# Designing a minibinder against ribosomal protein uL24

Our target is uL24, a protein of the large subunit of the bacterial ribosome.

Here is its sequence: MRKIRQGDDVVIIAGKDKGRRGRVIRVYPDQEKLLVENVNVVKRHRKGNPQQGEAGGIIEQEKPIHQSNVALYNPATEKGDRVGIRVLEDGSKARYFKSNNELVDG

And here is the helical minibinder we start from: SRLYDRLMRIFDRMIELAEEHEEDEDFAFAKEMAEMERDYMRSLKDDPSVDWERSVRKLEEAYRLLEEAVRSPDENRKIQLLVQIINILISLPQ

In silico complex, binder last:
Amino acid sequence: MRKIRQGDDVVIIAGKDKGRRGRVIRVYPDQEKLLVENVNVVKRHRKGNPQQGEAGGIIEQEKPIHQSNVALYNPATEKGDRVGIRVLEDGSKARYFKSNNELVDG
Amino acid sequence: SRLYDRLMRIFDRMIELAEEHEEDEDFAFAKEMAEMERDYMRSLKDDPSVDWERSVRKLEEAYRLLEEAVRSPDENRKIQLLVQIINILISLPQ
């Protein structure tokens, strides 16, 4: 079971986007990276060439970030938090917030 | 399955083509994203909910766009194509 999953609400804890919150768009387990909405946005500026009719512009795209820069957002504490895995009574696994032992999905 | 194997071969061809132009950071990014999405789709190999035929069709379109981007003399067109490719890649397997 992954500690951070697609659709999770996360906060960035390191790097240029530190403090930003976003929703996880995609998880890349083998690369240990995440794609997070509105985080690590790269802009490519293009200078137009008016003599050839070429317009300039800006292209924006989120790039994946390493999962170590990310913490799951705990709404009860309003902070990024560590996540544990526990086995429930039915044998299934569940994520819980380590700061307050509350279930992530419950 | 045959569709899964076909999808992996298209990924490999995309990665190979983008690698041939990786001195251009836009193609290097496309290569990185294709590698990451190939690994993601590989993790879904036994998932019965995946529409492999649809994924193959989408990735064939992305490969066609990459071929056009490689041949494009127009920087604006190249970047538009690469954005479309990335959006197709991150949409898989949907």
């Amino acid at each position: 079971m992954r500690k951070i999953r697609q659709g999770d609400d996360v906060v960035i804890i390191a790097g240029k986007d530190k403090g930003r919150r976003g929703r996880v768009i995609r998880v890349y387990p083998d690369q240990e990276k995440l794609l997070v909405e509105n985080v690590n946005v790269v802009k490519r500026h293009r200078k137009g060439n008016p003599q050839q009719g070429e317009a300039g512009g800006i292209i924006e795209q989120e790039k994946p970030i390493h999962q170590s820069n990310v913490a799951l957002y705990n709404p009860a504490t309003e902070k990024g938090d560590r996540v544990g895995i526990r086995v429930l009574e039915d044998g299934s696994k569940a994520r819980y917030f380590k700061s307050n032992n509350e279930l992530v999905d419950g | 399955s045959r569709l899964y194997d076909r999808l992996m071969r298209i990924f490999d061809r995309m990665i190979e083509l983008a690698e041939e132009h990786e001195e251009d950071e836009d193609f290097a990014f496309a290569k990185e994203m294709a590698e990451m999405e190939r690994d993601y789709m590989r993790s879904l190999k036994d998932d019965p909910s995946v529409d492999w035929e649809r994924s193959v069709r989408k990735l064939e379109e992305a490969y066609r766009l990459l071929e056009e981007a490689v041949r494009s003399p127009d920087e604006n067109r190249k970047i538009q194509l690469l954005v479309q490719i990335i959006n197709i890649l991150i949409s898989l397997p949907q």

The site lies mostly on strands. One part holds the target's R26, Y28, K33 and L35, along with a short helical turn from P29 to Q31. The other holds R44 and R46, and a stretch from I59 to P64. The binder meets this surface mainly with helices 2 and 4.

Every structure and binding outcome you will meet here is computed, and none is measured. Each mutant is made from the best design so far, which we will call the template, and is compared with it.

## Helix 2, the binder's tail and the target's R26 region

Our first mutant, D26->E plus E37->L, is a predicted regression from the template. In the template, the binder's D26 forms a salt bridge with target R44, while its E37 bridges to target R26 and hydrogen bonds to target Y28. Glutamate keeps the charge at 26, but leucine can make neither polar bond at 37. That makes it the likelier culprit, though we have no reliable model of this complex.

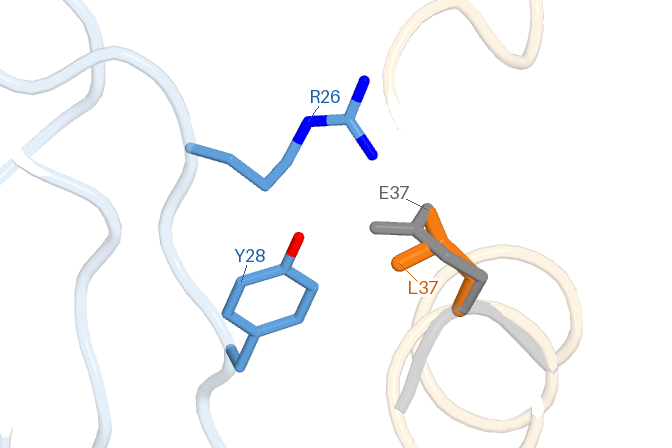
E37->L beside target R26 and Y28, with the mutant laid onto the template's pose, the old side chain gray, the new one orange and target residues blue. Only one of the repeated predictions is pictured each time, with dashes for its possible hydrogen bonds; the text goes by what most predictions agree on, which may be fewer bonds.

With D39->N and S91->W, the binder is predicted to hold the target less tightly. Its D39 hydrogen bonds to target Q31 but sits near the like-charged target D30, and its S91 only grazes target R26. Asparagine removes a charge, while tryptophan adds a great deal of bulk. The mutant cannot be placed with confidence, so the cause stays open.

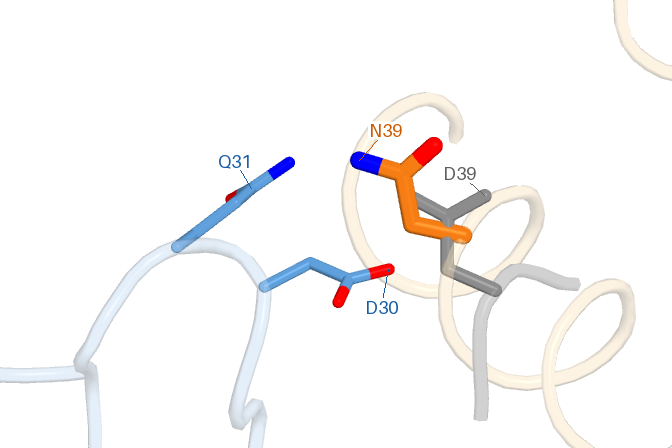
D39->N beside target D30 and Q31.

Introduce S43->R and Q94->R, and what you get is a large improvement in predicted binding. Neither old residue has a lasting contact. Now R43, on helix 2, lies against target P29 and forms a salt bridge with target D30. R94, at the binder's tail, rests on target Q6 and R26, despite sharing the latter's charge. The new salt bridge is an attractive explanation, but this pair cannot assign the credit. Both changes enter the template.

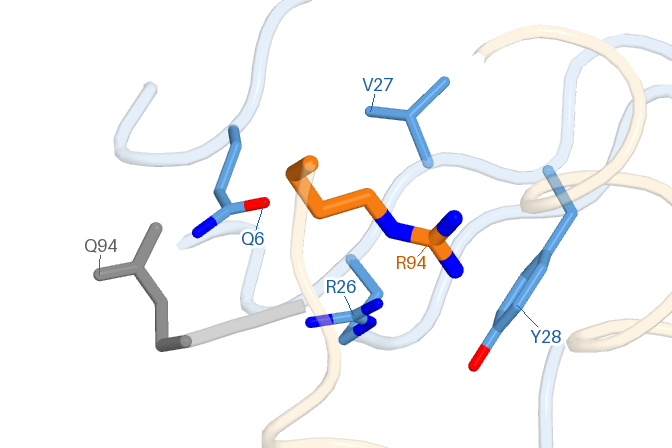
Q94->R beside target Q6, R26, V27 and Y28, with the old binder laid onto the new pose.

Next comes I90->W, a computed step back from the template. On helix 4, I90 nestles against target R26 and L35 and makes a backbone hydrogen bond to R26. Tryptophan keeps all that, reaches target Q61 and hydrogen bonds to target Y28. The contacts don't explain the decline, and they show that touching more of the target is no guarantee of a better design.

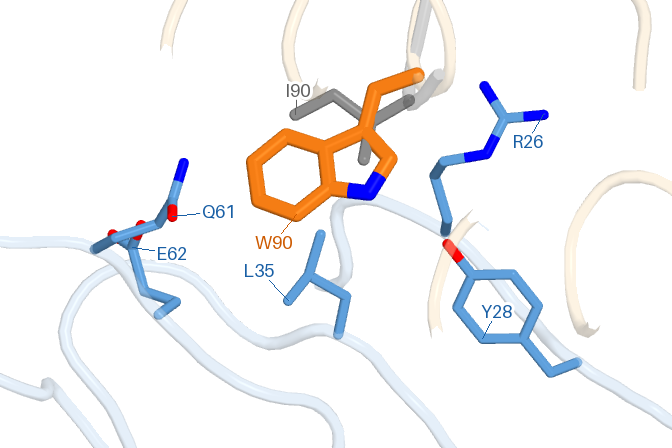
I90->W among target R26, Y28, L35, Q61 and E62.

With E37->I and D39->E, the binder is expected to bind far less tightly. Isoleucine cannot reproduce the polar bonds from binder E37 to target R26 and Y28. At 39, glutamate lengthens the acid that hydrogen bonds to target Q31. No dependable pose emerges, and either change could contribute, but notice that we have again removed the acid at 37.

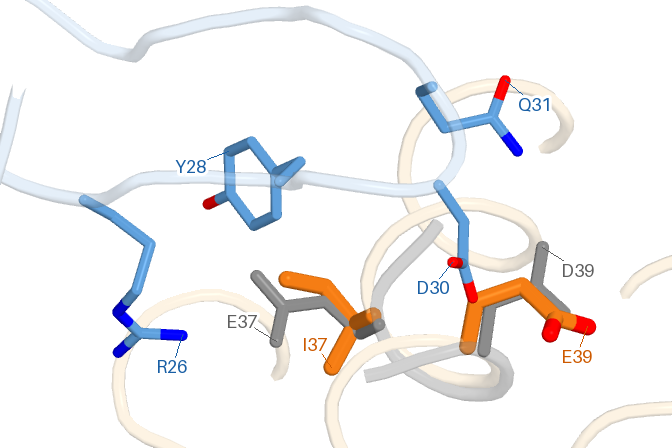
E37->I and D39->E beside target R26, Y28, D30 and Q31.

## Helix 4 and the target's R44 and R46

Introduce Q80->D, and predicted binding improves. The binder's Q80 simply leans on target R46, whereas aspartate forms a salt bridge with it. This change comes alone, so it earns the credit, most plausibly by placing a negative charge beside a positive one. We carry D80 forward.

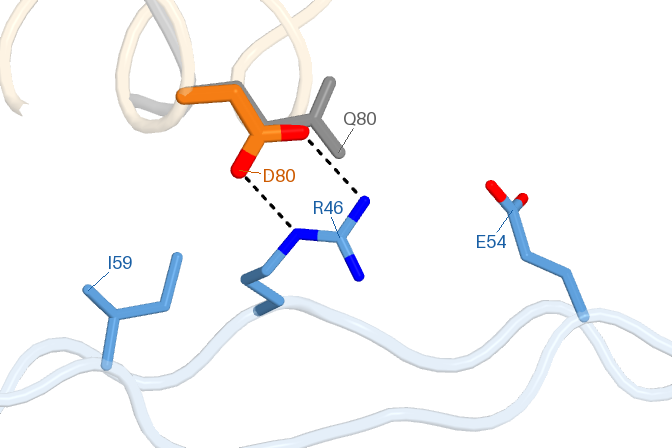
Q80->D beside target R46, E54 and I59.

The pair D39->A and I79->L is a modelled improvement on the template. Alanine gives up the hydrogen bond to target Q31, but stays against target D30 without setting acid beside acid. Leucine keeps the contact of binder I79 with target R44 and adds target I59, while binder E25 regains a salt bridge with R44. Less repulsion, better hydrophobic fit or both could be responsible. Both changes join the template.

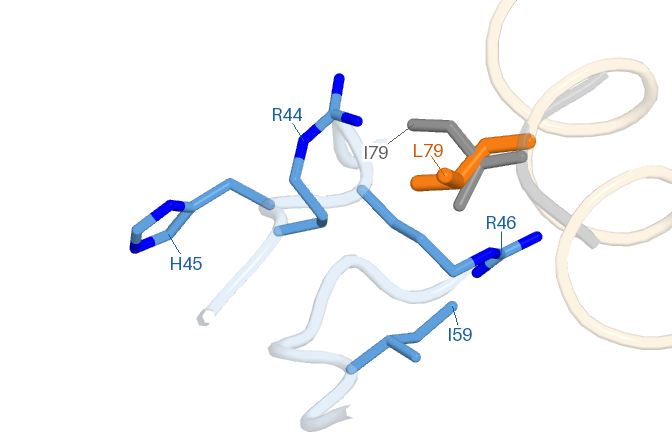
I79->L beside target R44, H45, R46 and I59.

With D80->N and R94->L, the binder's predicted grip is far weaker. Asparagine has nearly the shape of aspartate but no charge, and the salt bridge to target R46 dwindles to a glancing touch. Leucine at 94 loses both the contact with target R26 and a hydrogen bond to the backbone of target V27. Separate polar anchors go together, so we cannot divide the blame.

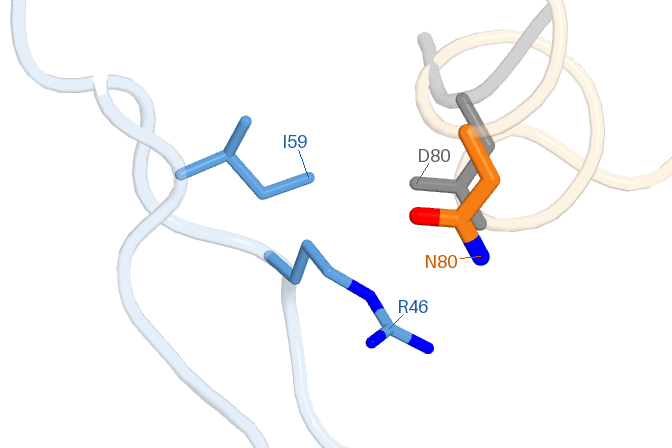
D80->N beside target R46 and I59.

## Helix 2 along the target's R26 to D30

Introduce E37->Y, and you get a steep decline in computed binding, with no trustworthy pose. This time position 37 is tested alone. The binder's glutamate lies against target R26 and Y28, pairing with the charge of one and the hydroxyl of the other. Tyrosine can hydrogen bond, but it is neutral and much bulkier, which probably makes it a poor substitute.

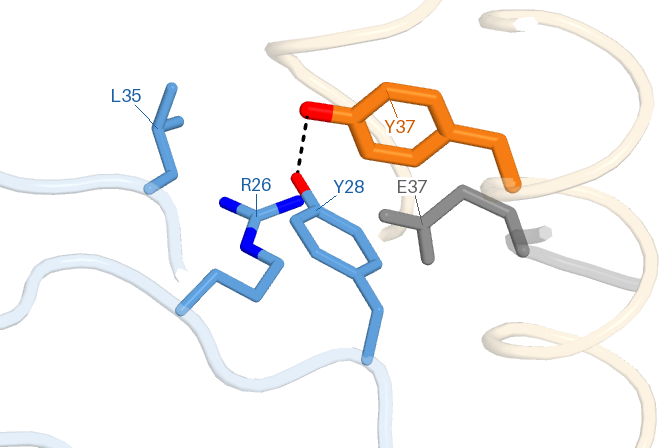
E37->Y beside target R26, Y28 and L35.

Restoring two starting residues, R43->S and D80->Q, is a large predicted regression. Serine hardly reaches target D30, where arginine makes a salt bridge, and glutamine loses hold of target R46. The hydrogen bond from binder N76 to target E54 also goes. This fits the idea that the added charge pairs matter, without telling us which matters more.

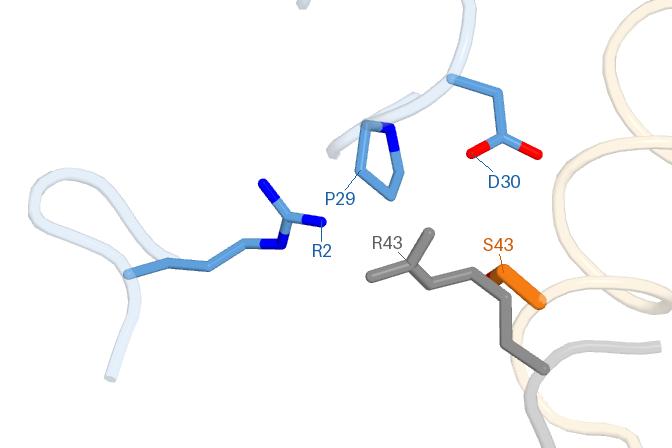
R43->S beside target R2, P29 and D30.

With E37->M, the binder is modelled as binding far less tightly. Methionine still lies against target Y28, but the hydrogen bond to that residue and the salt bridge to target R26 are gone. Since methionine is flexible and roughly as long as glutamate, we can infer that filling the space is not enough: the carboxylate seems to be what counts.

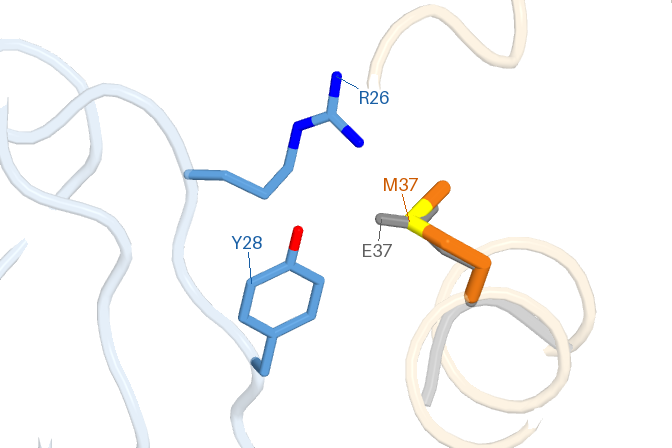
E37->M beside target R26 and Y28.

## The charged rim and the scaffold behind it

Introduce D74->R, and predicted binding falls sharply. D74 sits in a binder loop near target E54, so you might expect reversing its charge to turn repulsion into attraction. Yet the arginine finds no stable partner, and packing is lost elsewhere, including that of binder D80 on target R46. Perhaps the aspartate supports the loop leading into helix 4, but the contacts don't establish that.

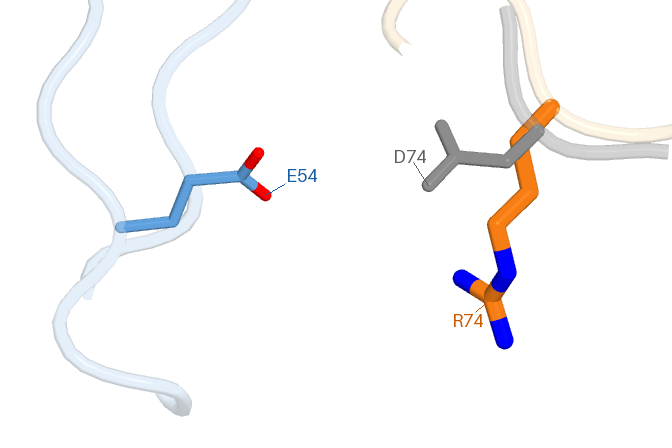
D74->R beside target E54.

The mutant with S55->D and I85->V is a large computed setback. These binder positions, on helices 3 and 4, have no sustained contact with the target before or after. Still, the interface shifts: binder D24 and D26 gain salt bridges to target R46, while binder E32 loses its bridge to target K33. An indirect effect on how the helices sit is one possible reading.

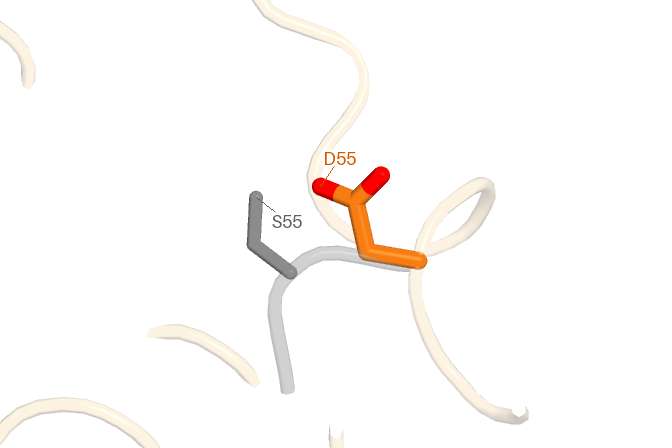
S55->D, with the old binder laid onto the new pose and no target residue near enough to draw.

With E25->Q and E32->K, the binder is predicted to attach far less tightly. Its E25 and E32 form salt bridges with target R44 and K33, and neither replacement keeps a steady contact. We have neutralized one acid and reversed the charge of the other, so lost attraction to these basic residues is the natural explanation, though their shares are unknown.

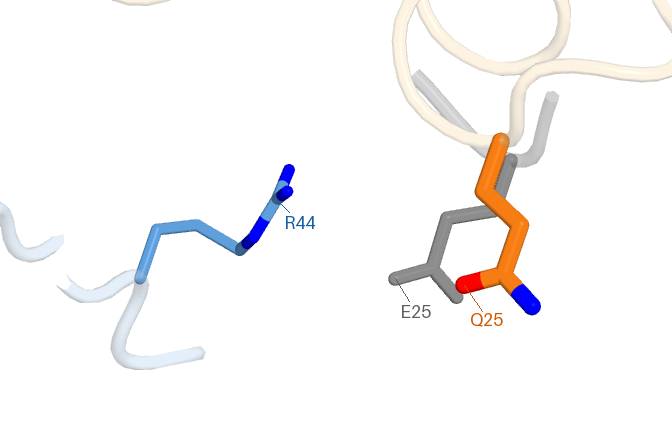
E25->Q beside target R44.

## The tail and the packing faces of the helices

Introduce R94->Q, and you get essentially no shift in predicted binding. Glutamine, like arginine, rests on target R26 and hydrogen bonds to the backbone of target V27. The positive charge at 94 therefore looks dispensable, which suggests that S43->R supplies most of the gain from their joint arrival. The template keeps R94.

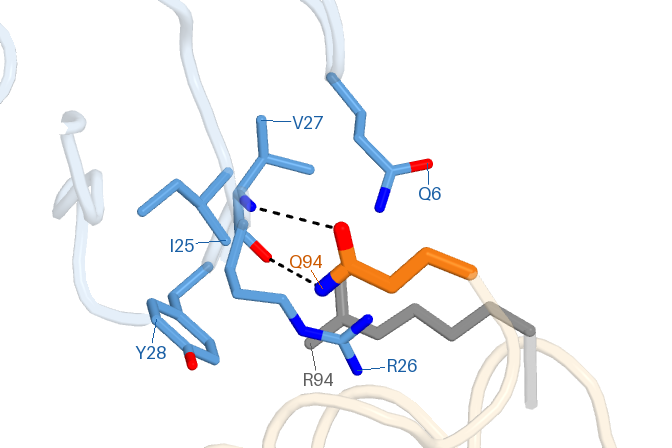
R94->Q beside target Q6, I25, R26, V27 and Y28.

Taken together, A39->G and R94->N are a modelled regression. Glycine only brushes target D30, and it generally makes a helix less stable than alanine does. Asparagine loses the tail's contacts with target R26 and V27, perhaps because it is shorter than either arginine or glutamine. Either change could account for the decline.

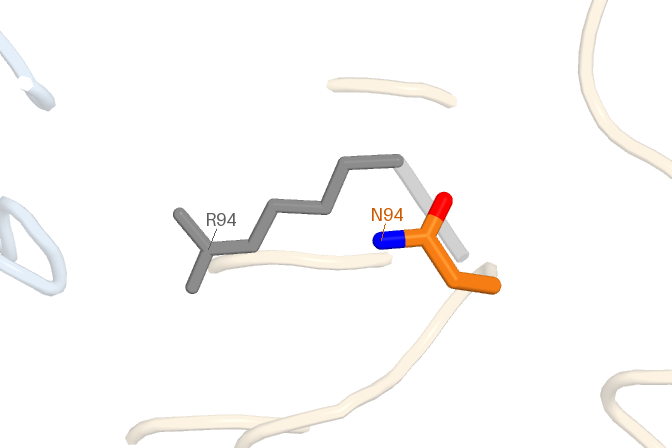
R94->N, with the old binder laid onto the new pose and no target residue within drawing range.

With D80->F and L92->A, the binder's expected hold is far weaker. Phenylalanine gives up the salt bridge to target R46 and finds nothing lasting in its place. In the tail, the backbone hydrogen bond from position 92 to target R26 disappears, although binder S91 picks one up. Alanine has the same backbone groups as leucine, so the tail has probably shifted. Both losses may matter.

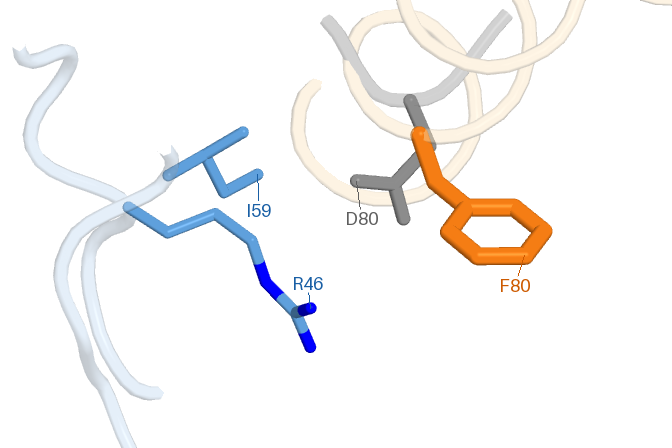
D80->F beside target R46 and I59.

Introduce I86->Y and R94->Q, and computed binding stays about level. On helix 4, tyrosine keeps isoleucine's contact with target Q61 and adds a hydrogen bond to the backbone of target E62. Glutamine again preserves the tail's contacts, while binder E25 loses its bridge to target R44. Position 86 seems to have room for a ring, with no net benefit, and the template stands.

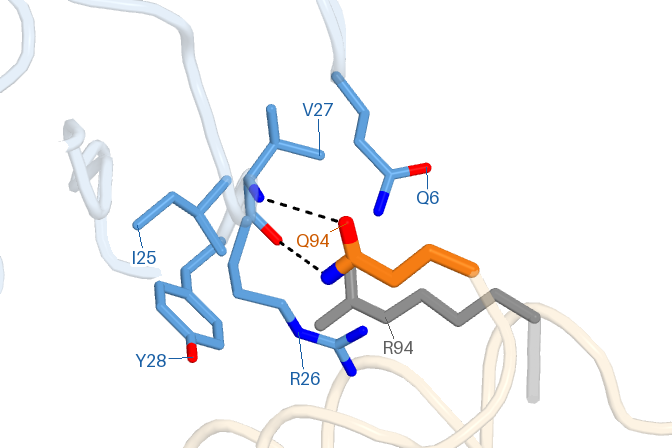
R94->Q, from the mutant that also carries I86->Y, beside target Q6, I25, R26, V27 and Y28.

The combination of M36->T and N76->G is a large predicted regression, and no convincing complex forms in the model. The binder's M36 fits among target Y28, Q31, K33 and P64, which the short, branched threonine probably cannot span. Its N76 lies on target R46 and hydrogen bonds to target E54 and the backbone of target K47, and glycine has no side chain to offer there. We cannot separate the two effects.

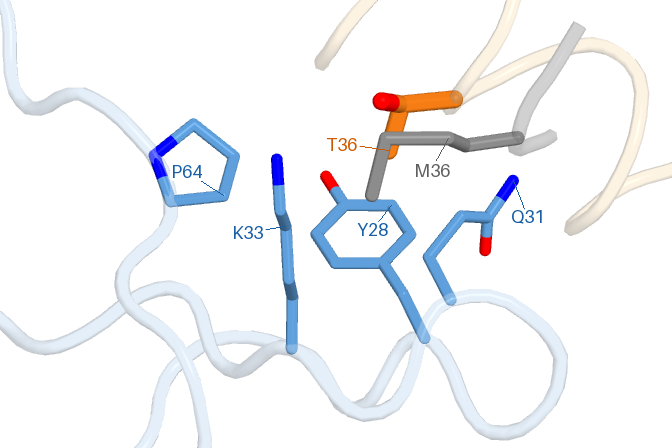
M36->T among target Y28, Q31, K33 and P64.

## The whole interface

The best design overall carries D39->A, S43->R, I79->L, Q80->D and Q94->R. It is predicted to bind far better than the starting design, and its interface is modelled with confidence.

Here is its sequence: SRLYDRLMRIFDRMIELAEEHEEDEDFAFAKEMAEMERAYMRRLKDDPSVDWERSVRKLEEAYRLLEEAVRSPDENRKLDLLVQIINILISLPR

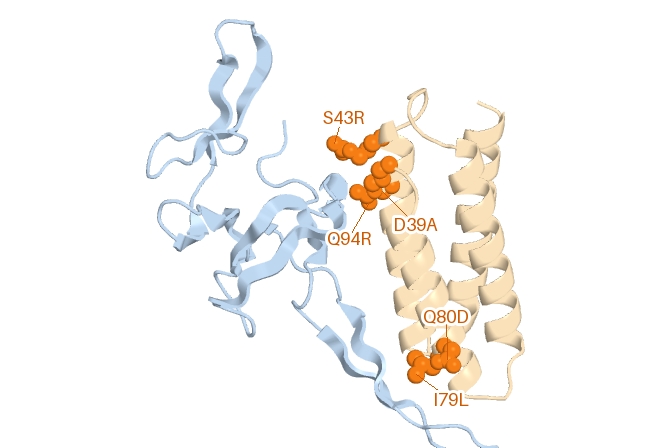
The final complex, with the target pale blue, the binder pale orange and the side chains that differ from the start as orange spheres.

So what does this target want? The predictions chiefly favor well-placed opposite charges. The clearest cases are the binder's glutamate at 37, facing target R26 and Y28, and its aspartate at 80, facing target R46. Paired changes also support arginine at 43 for target D30, and acids at 25 and 32 for target R44 and K33.

Around those charges, the favored design packs F29, M33 and M36 against target P64, L79 and V83 against target I59, and I90 against target L35. It has a small, neutral alanine at 39 and a hydrogen-bonding asparagine at 76, though most of these positions are not tested alone. At binder position 94, a long polar side chain suits the predictions, whether arginine or glutamine.

The predictions argue against hydrophobic or aromatic replacements at binder position 37, losing the acid at 80, tryptophan at 90 and arginine at 74. They also call for care with residues that never touch the target. Above all, they favor keeping the key charge pairs intact over simply adding contacts.